# Substitutions in an antibody Fv modelled against a TusA family sulfurtransferase

The binder, an antibody Fv, covered a largely helical, highly charged surface of an Asgard group TusA family sulfurtransferase, together with adjoining loops. Structures and the effects of sequence changes were all inferred computationally, and none was measured.

Target: MSETPVKKLDCRGDQCPLPILKTKKEIQTIKIGEILEVWSTDPGSKEDFPRWAERTGNQLLKVEEKNGYWVYLIKRLK

Starting design: VH: EVQLVESGGGLIQPGGSLRLSCAASGLTVSSSPMSWVRQAPGKGLEWVSVIFSSGLISYADSVKGRFTISRDNSKNTLYLQMNSLRAEDTAVYYCARSDYYGDSWGQGTLVTVSS VL: DIQMTQSPSSLSASVGDRVTITCQASQDIYDSVNWYQQKPGKAPKLLIYDASSLYTGVPSRFSGSGSGTDFTFTISSLQPEDIATYYCQQDAIEVYTFGQGTRLEIK

The predicted pose of the binder on its target:
Amino acid sequence: MSETPVKKLDCRGDQCPLPILKTKKEIQTIKIGEILEVWSTDPGSKEDFPRWAERTGNQLLKVEEKNGYWVYLIKRLK
Amino acid sequence: EVQLVESGGGLIQPGGSLRLSCAASGLTVSSSPMSWVRQAPGKGLEWVSVIFSSGLISYADSVKGRFTISRDNSKNTLYLQMNSLRAEDTAVYYCARSDYYGDSWGQGTLVTVSS
Amino acid sequence: DIQMTQSPSSLSASVGDRVTITCQASQDIYDSVNWYQQKPGKAPKLLIYDASSLYTGVPSRFSGSGSGTDFTFTISSLQPEDIATYYCQQDAIEVYTFGQGTRLEIK
């Protein structure tokens, strides 16, 4: 898969809604079609990112659980 | 081209139940975030509930445990089951789609909860 | 919950006037503010999304600005058809909330 992120955003330690707000801001700095990698320790982010992606027309490609945090790959479509 | 048509409102006593329906055309309810928004007479707007294409659901605290949002994909229809109705639930209830594709609202259906 | 405090609650202005309505969020929501217009007896209509983006088909006299907690909605030259109640709304996260509304009248 050619799903290599062009940028990483570290939101570990942030709580709802901050991971989403930071992601909304950061994704505007990458091109349509590119992928942002986001890290979060907030358990609510597992529901927040799918909801946010659907509402904004962006694509959540992958959710990966690491030791103590989650990694989200989000493709900018808008 | 998108149309949302609410129905099912009426007069009901406190503690009663109603089911609201929202028939959609020009969009697919199962592939859009769909919301219920209400407005008490002479008051402002209040978000009630949203269902996402994934099936994730959120409710306002004021209706949790009493209201259930659902959809029937074969009928392209959104529902709001309202149980244990209270006087403060009296409002016009709007069905709405609000996402990056656009903003579409029905004309609302009135629910009056009065003894 | 994110509270949206809107002001003023009502406003009278003349045709051609610049009209400004403000909304303050109880916490930083970046640009996650929408502005709606509602005419009596009608459903709301979206005017501005993401604080400053003009929704399709909305006249250019409407605009929005702000980021963080303070947001402004502006009508650059008021028209008679702009009589309505205006609402801000946050969509940063579910438990979406509206401001209490601003009723706009023409003098």
């Amino acid at each position: 898969m050619s799903e290599t992120p062009v940028k990483k955003l570290d939101c570990r330690g942030d709580q709802c809604p901050l991971p989403i707000l930071k992601t909304k801001k950061e994704i505007q700095t990458i091109k349509i079609g590119e992928i942002l990698e986001v890290w979060s320790t907030d358990p609510g982010s597992k529901e927040d990112f799918p909801r946010w992606a659907e509402r904004t027309g962006n694509q959540l490609l992958k959710v990966e659980e690491k030791n103590g945090y989650w990694v989200y790959l989000i493709k900018r479509l808008k | 081209e998108v149309q949302l048509v609410e129905s099912g409102g009426g007069l009901i006593q406190p503690g009663g139940s109603l089911r609201l329906s929202c028939a959609a055309s020009g969009l697919t309810v199962s592939s859009s975030p769909m919301s219920w928004v209400r407005q008490a007479p002479g008051k402002g707007l209040e978000w009630v509930s949203v269902i996402f294409s994934s099936g994730l659901i959120s409710y306002a605290d004021s209706v949790k445990g009493r209201f259930t949002i659902s959809r029937d994909n074969s009928k392209n229809t959104l529902y709001l089951q309202m149980n244990s109705l209270r006087a403060e639930d009296t409002a016009v209830y709007y069905c709405a789609r609000s996402d990056y594709y656009g903003d579409s609202w029905g004309q609302g259906t009135l629910v009056t909860v009065s003894s | 919950d994110i509270q949206m405090t809107q002001s003023p609650s009502s406003l009278s202005a003349s045709v051609g006037d610049r009209v400004t309505i403000t909304c303050q969020a109880s916490q930083d929501i970046y640009d996650s503010v929408n502005w709606y217009q509602q005419k009596p007896g009608k459903a709301p209509k979206l005017l501005i999304y993401d604080a400053s983006s003009l929704y399709t088909g909305v006249p250019s006299r409407f605009s929005g600005s702000g980021s963080g907690t303070d947001f402004t909605f502006t009508i650059s030259s008021l028209q008679p058809e702009d009589i309505a109640t205006y609402y801000c709304q946050q969509d940063a996260i579910e438990v979406y909330t509206f401001g209490q509304g601003t009723r706009l009248e023409i003098k």

Numbering is sequential along each chain. Initially, the heavy chain lay against target E47, R51, E54 and R55, extending to T56, G57 and K78. The light chain covered target C16, P17, L21, K24 and K25 and also reached R51 and R55. Each variant was built from, and compared with, the best design so far (the incumbent).

## Variant 1

The substitutions were heavy-chain P33->Y and light-chain Y30->R + S32->R + Y96->W. The original residues contacted, respectively, target E54, the L21/K24/K25 patch, K24 and R55. The variant was predicted to bind far worse. No reliable pose emerged, possibly because the arginines faced target lysines.

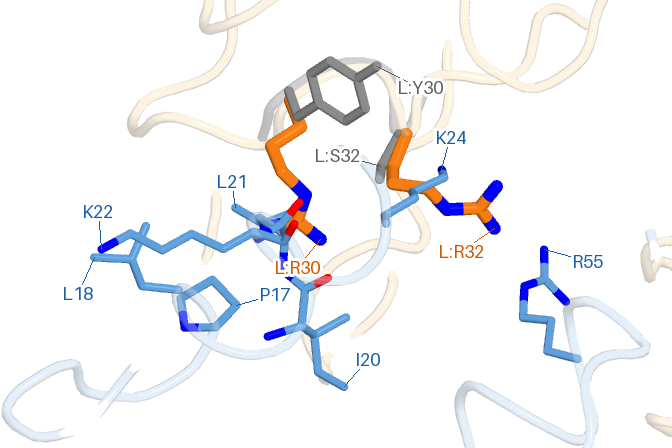
Light-chain Y30->R + S32->R overlaid on the earlier pose near target L21 and K24, with old side chains gray, new ones orange and target residues blue. These views use one predicted model apiece and draw its polar contacts as dashes; the discussion ignores those that don't recur across predictions.

## Variant 2

Heavy-chain I57->S + Y100->G altered residues whose backbones hydrogen-bonded to target R51 and R55, respectively; the tyrosine also rested against target T56, G57 and K78. This binder was expected to bind much less avidly than the incumbent. Its placement was uncertain. Glycine may have sacrificed ring packing and loosened the loop.

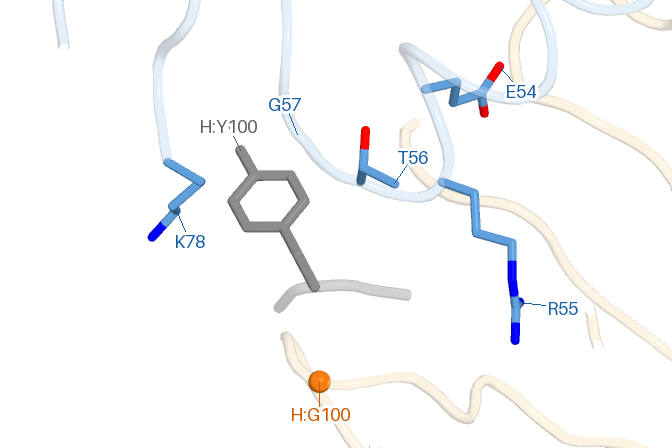
Heavy-chain Y100->G overlaid on the earlier pose near target R55, T56 and K78.

## Variant 3

Heavy-chain S32->G + Y100->F changed a serine that grazed target E54 and the tyrosine beside target T56, G57 and K78. The predicted effect on binding was favorable, and this became the incumbent. Phenylalanine preserved the packing and the backbone bond to target R55, suggesting that the hydroxyl was dispensable. Heavy-chain I57 lost its bond to target R51, and light-chain Y96 its packing against target R55. The contacts did not explain the gain.

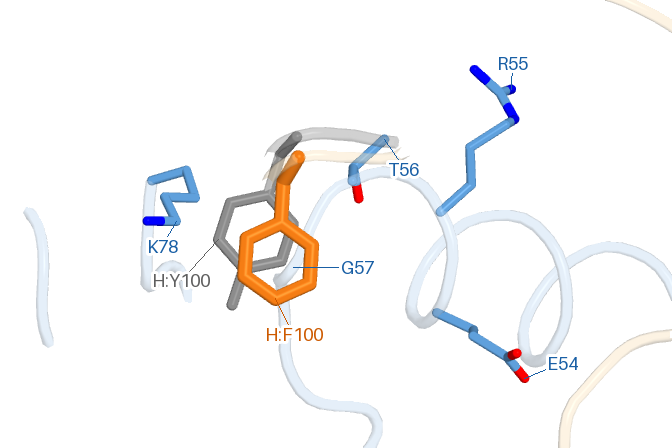
Heavy-chain Y100->F beside target R55, T56, G57 and K78.

## Variant 4

Heavy-chain L56->M + I57->T + F100->W accompanied light-chain I93->L. The leucine had packed against target E47 and R51, and the phenylalanine against T56, G57 and K78; the isoleucines only brushed the target. Predicted affinity sank far below the incumbent's. No dependable complex formed. Tryptophan may have been too bulky, although its effect was not isolated.

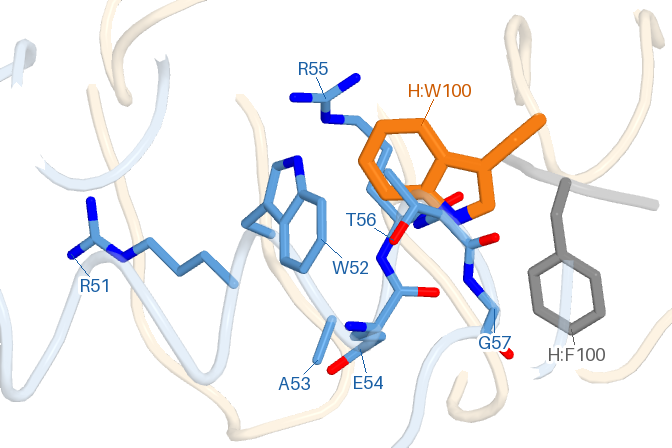
Heavy-chain F100->W overlaid on the earlier pose near target R55, T56 and G57.

## Variant 5

Heavy-chain G32->S + L56->S + S98->M + F100->W replaced the same leucine and phenylalanine, plus residues marginally touching target E54 and R55. The combination was predicted to weaken binding greatly. Heavy-chain S56 hydrogen-bonded to target R51, but the methionine found no stable partner, and tryptophan retained only the target T56 contact, losing the backbone bond. The salt bridge from light-chain E94 to target R51 also disappeared, as did heavy-chain D99 packing against target R55. The larger side chains may have displaced CDR-H3.

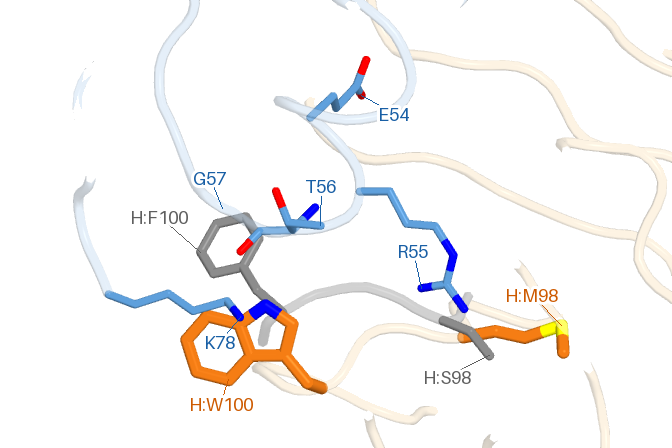
Heavy-chain F100->W + S98->M beside target R55 and T56.

## Variant 6

Heavy-chain G32->D, at the edge of target E54, joined light-chain S32->F + D91->G + Y96->V. The serine had hydrogen-bonded to target K24, while the aspartate and tyrosine held target R55 by salt bridge and hydrogen bonding. Modelled binding was far worse. The pose was unresolved, plausibly because both basic residues lost polar partners.

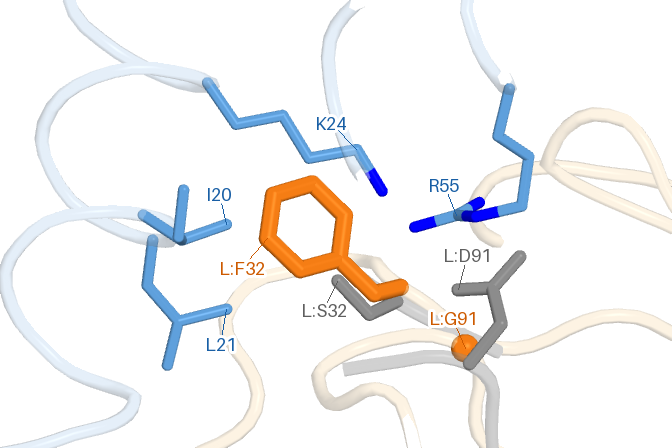
Light-chain S32->F + D91->G overlaid on the earlier pose near target K24 and R55.

## Variant 7

Heavy-chain F100->D + light-chain D31->R replaced the ring against target T56, G57 and K78 and a salt-bridge partner of target K24. Much less avid binding was expected. No convincing pose was found. Lost aromatic packing and repulsion from target K24 could each have contributed.

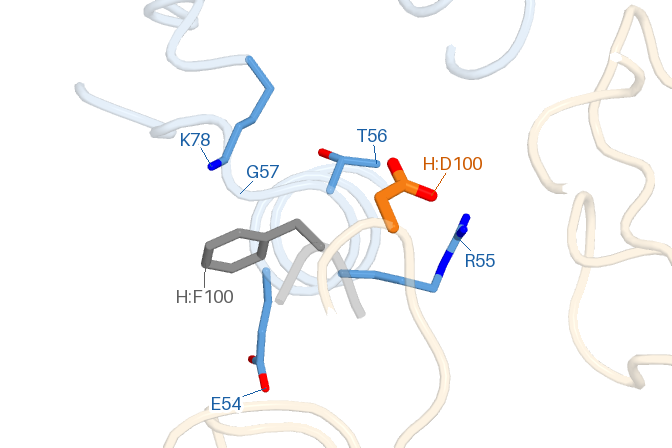
Heavy-chain F100->D overlaid on the earlier pose near target T56, G57 and K78.

## Variant 8

Heavy-chain F100->R removed the same ring, while light-chain Y30->Q + S32->Y + D91->W changed partners of target L21, K24, K25 and R55. The computed verdict on binding was strongly unfavorable. The Fv could not be placed reliably. Large aromatics may have crowded sites where small polar residues had engaged target K24 and R55.

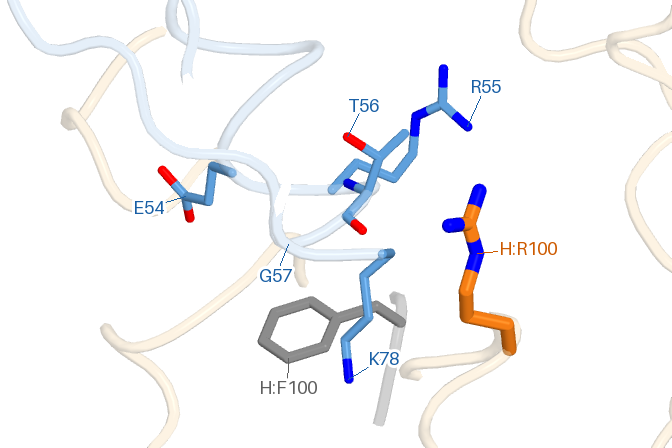
Heavy-chain F100->R overlaid on the earlier pose near target R55 and K78.

## Variant 9

Heavy-chain G32->S + P33->E + S98->M + F100->W altered the proline against target E54, the ring beside target T56 and two peripheral residues. Modelled affinity fell far below the incumbent's. The binding geometry was uncertain. Glutamate may have repelled target E54, and the other substitutions had already appeared together in variant 5.

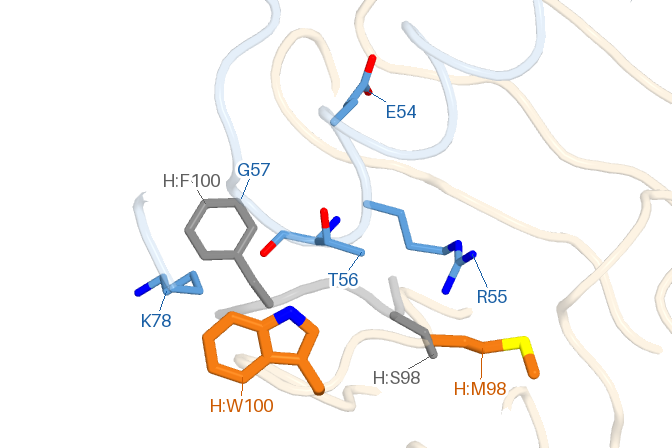
Heavy-chain F100->W + S98->M overlaid on the earlier pose near target E54, R55 and T56.

## Variant 10

Heavy-chain S53->K + L56->E changed a hydrogen-bond partner of target E54 and the leucine against target E47 and R51. Alongside, light-chain S32->E + A92->F changed a partner of target K24 and an alanine skimming target P17 and L21. The set was predicted to weaken binding sharply. No trustworthy pose resulted. Although lysine and glutamate could complement nearby target charges, they may have been too long for the serine sites.

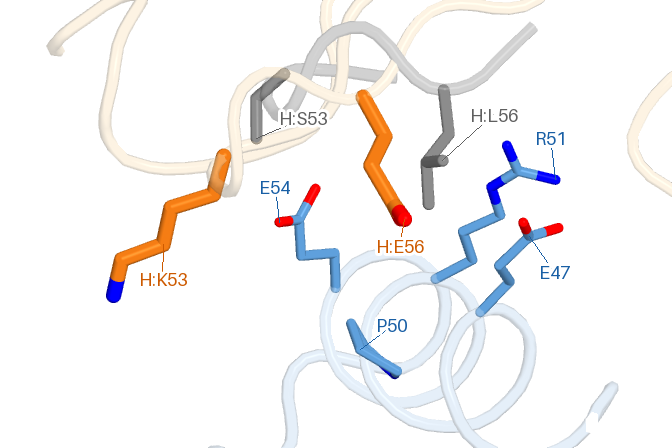
Heavy-chain L56->E + S53->K beside target E47, R51 and E54.

## Variant 11

Heavy-chain S98->G + F100->Y + Y101->R accompanied light-chain A51->S. The serine had grazed target R55 and the phenylalanine lay against target T56, G57 and K78; the others lacked persistent contacts. The variant was predicted to bind better and became the incumbent. The restored tyrosine kept the packing and backbone bond, and the other positions gained no contacts. An effect on loop conformation was possible, but no single substitution could be credited.

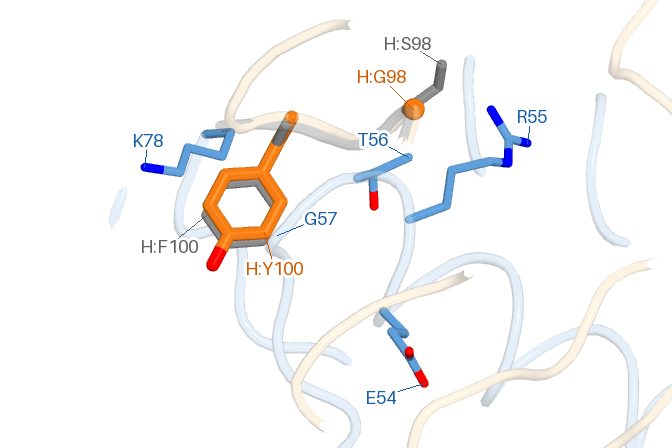
Heavy-chain F100->Y + S98->G beside target R55, T56, G57 and K78.

## Variant 12

Heavy-chain L56->G + Y100->G and light-chain S32->G + D50->S replaced, respectively, packing residues near target R51 and T56 and hydrogen-bond and salt-bridge partners of target K24. This binder was expected to bind far less avidly. It had no well-defined pose, probably because side chains were trimmed across several patches at once.

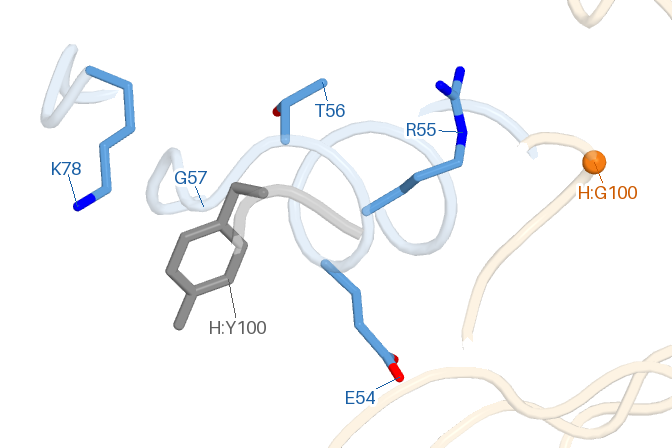
Heavy-chain Y100->G overlaid on the earlier pose near target T56, G57 and K78.

## Variant 13

Light-chain Y30->V + D31->Q replaced the ring spanning target L21, K24 and K25 and an aspartate paired with K24. The binding prediction was strongly unfavorable. Valine still touched target L21 and K25 but not K24, and glutamine made no lasting contact. Both substitutions thus withdrew contacts from that lysine, a likely cause of the decline.

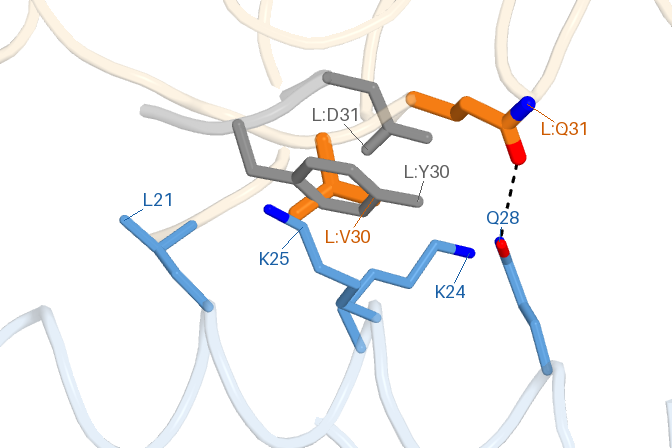
Light-chain Y30->V + D31->Q beside target L21, K24 and K25.

## Variant 14

Heavy-chain G32->L + S53->N + D99->Y accompanied light-chain S32->H. The old residues, in order, brushed target E54, hydrogen-bonded to E54, packed against R55 and hydrogen-bonded to K24. Computed affinity dropped far below the incumbent's. No clear arrangement emerged. Every replacement was larger, so crowding was plausible.

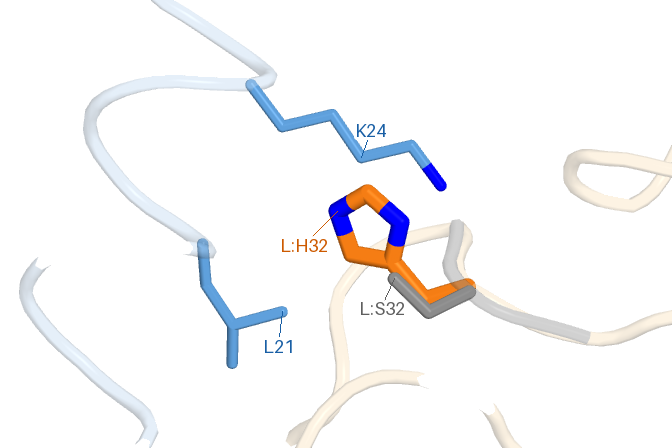
Light-chain S32->H overlaid on the earlier pose near target L21 and K24.

## Variant 15

Heavy-chain L56->I + Y100->R changed the packing residues near target R51 and T56. With them, light-chain D28->K + D91->E changed aspartates that grazed target L21 and salt-bridged target R55, respectively. Binding was predicted to weaken greatly. The pose was indeterminate. Arginine near target R55 and K78 may have been repelled, and glutamate may have fitted poorly despite conserving charge.

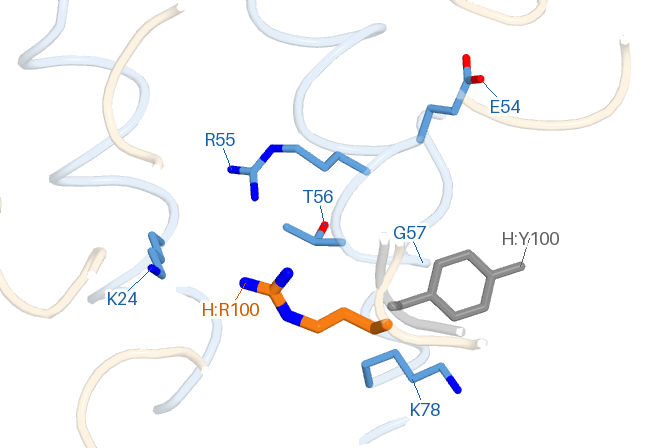
Heavy-chain Y100->R beside target R55, T56 and K78.

## Variant 16

Heavy-chain P33->L + light-chain I29->V replaced the proline against target E54 and an isoleucine in slight contact with target L21. The variant was predicted to bind far worse. No credible pose was obtained. Proline may have shaped CDR-H1, consistent with variants 1 and 9, although it was never changed alone.

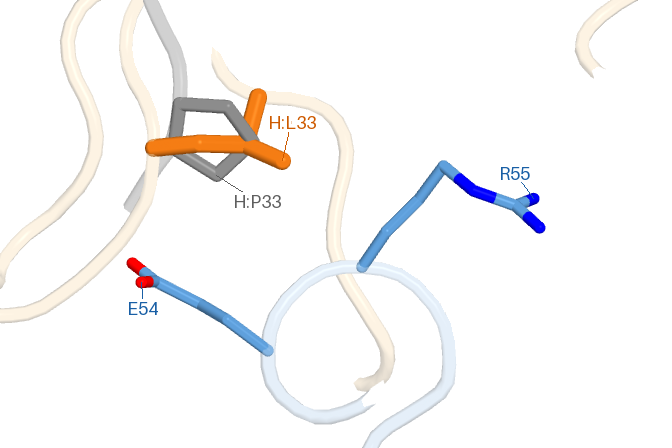
Heavy-chain P33->L beside target E54 and R55.

## Final design and target preferences

Variant 11 was the best overall, with a confidently modelled interface and far better predicted binding than the starting design. Its net substitutions were heavy-chain S32->G + S98->G + Y101->R and light-chain A51->S.

Final design: VH: EVQLVESGGGLIQPGGSLRLSCAASGLTVSSGPMSWVRQAPGKGLEWVSVIFSSGLISYADSVKGRFTISRDNSKNTLYLQMNSLRAEDTAVYYCARGDYRGDSWGQGTLVTVSS VL: DIQMTQSPSSLSASVGDRVTITCQASQDIYDSVNWYQQKPGKAPKLLIYDSSSLYTGVPSRFSGSGSGTDFTFTISSLQPEDIATYYCQQDAIEVYTFGQGTRLEIK

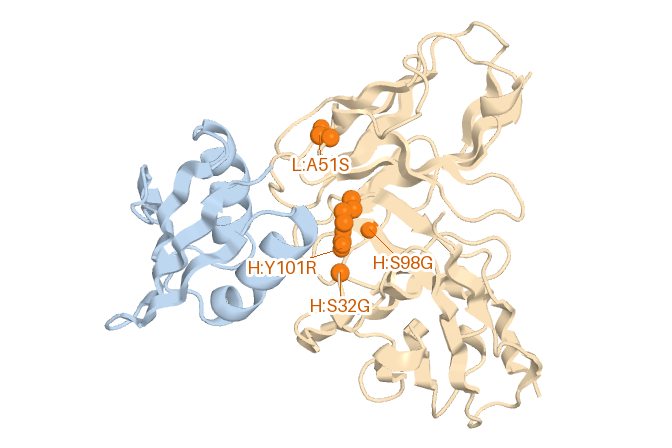
The final complex, with the target pale blue, the binder pale orange and side chains differing from the start as orange spheres.

The predictions favored preserving the main contacts, with net changes confined to positions that hardly touched the target. Because substitutions always came in groups, individual preferences remained inferences.

Basic target residues were best served by acidic and polar partners: light-chain D31, S32 and D50 for target K24, light-chain D91 and Y96 for target R55, and light-chain E94 with heavy-chain S58 for target R51. Target E54 suited compact heavy-chain P33 and hydrogen-bonding heavy-chain S53. Packing came from light-chain Y30 over target L21, K24 and K25, light-chain I93 at target C16 and P17, and heavy-chain F52 and L56 around target R51. Heavy-chain position 100 accommodated tyrosine or phenylalanine, with its backbone bonded to target R55.

The predictions disfavored combinations that placed positive charge near target K24, enlarged the contacting serines, replaced heavy-chain P33 or L56 or the salt-bridging aspartates, or put glycine, tryptophan or a charged residue at heavy-chain position 100.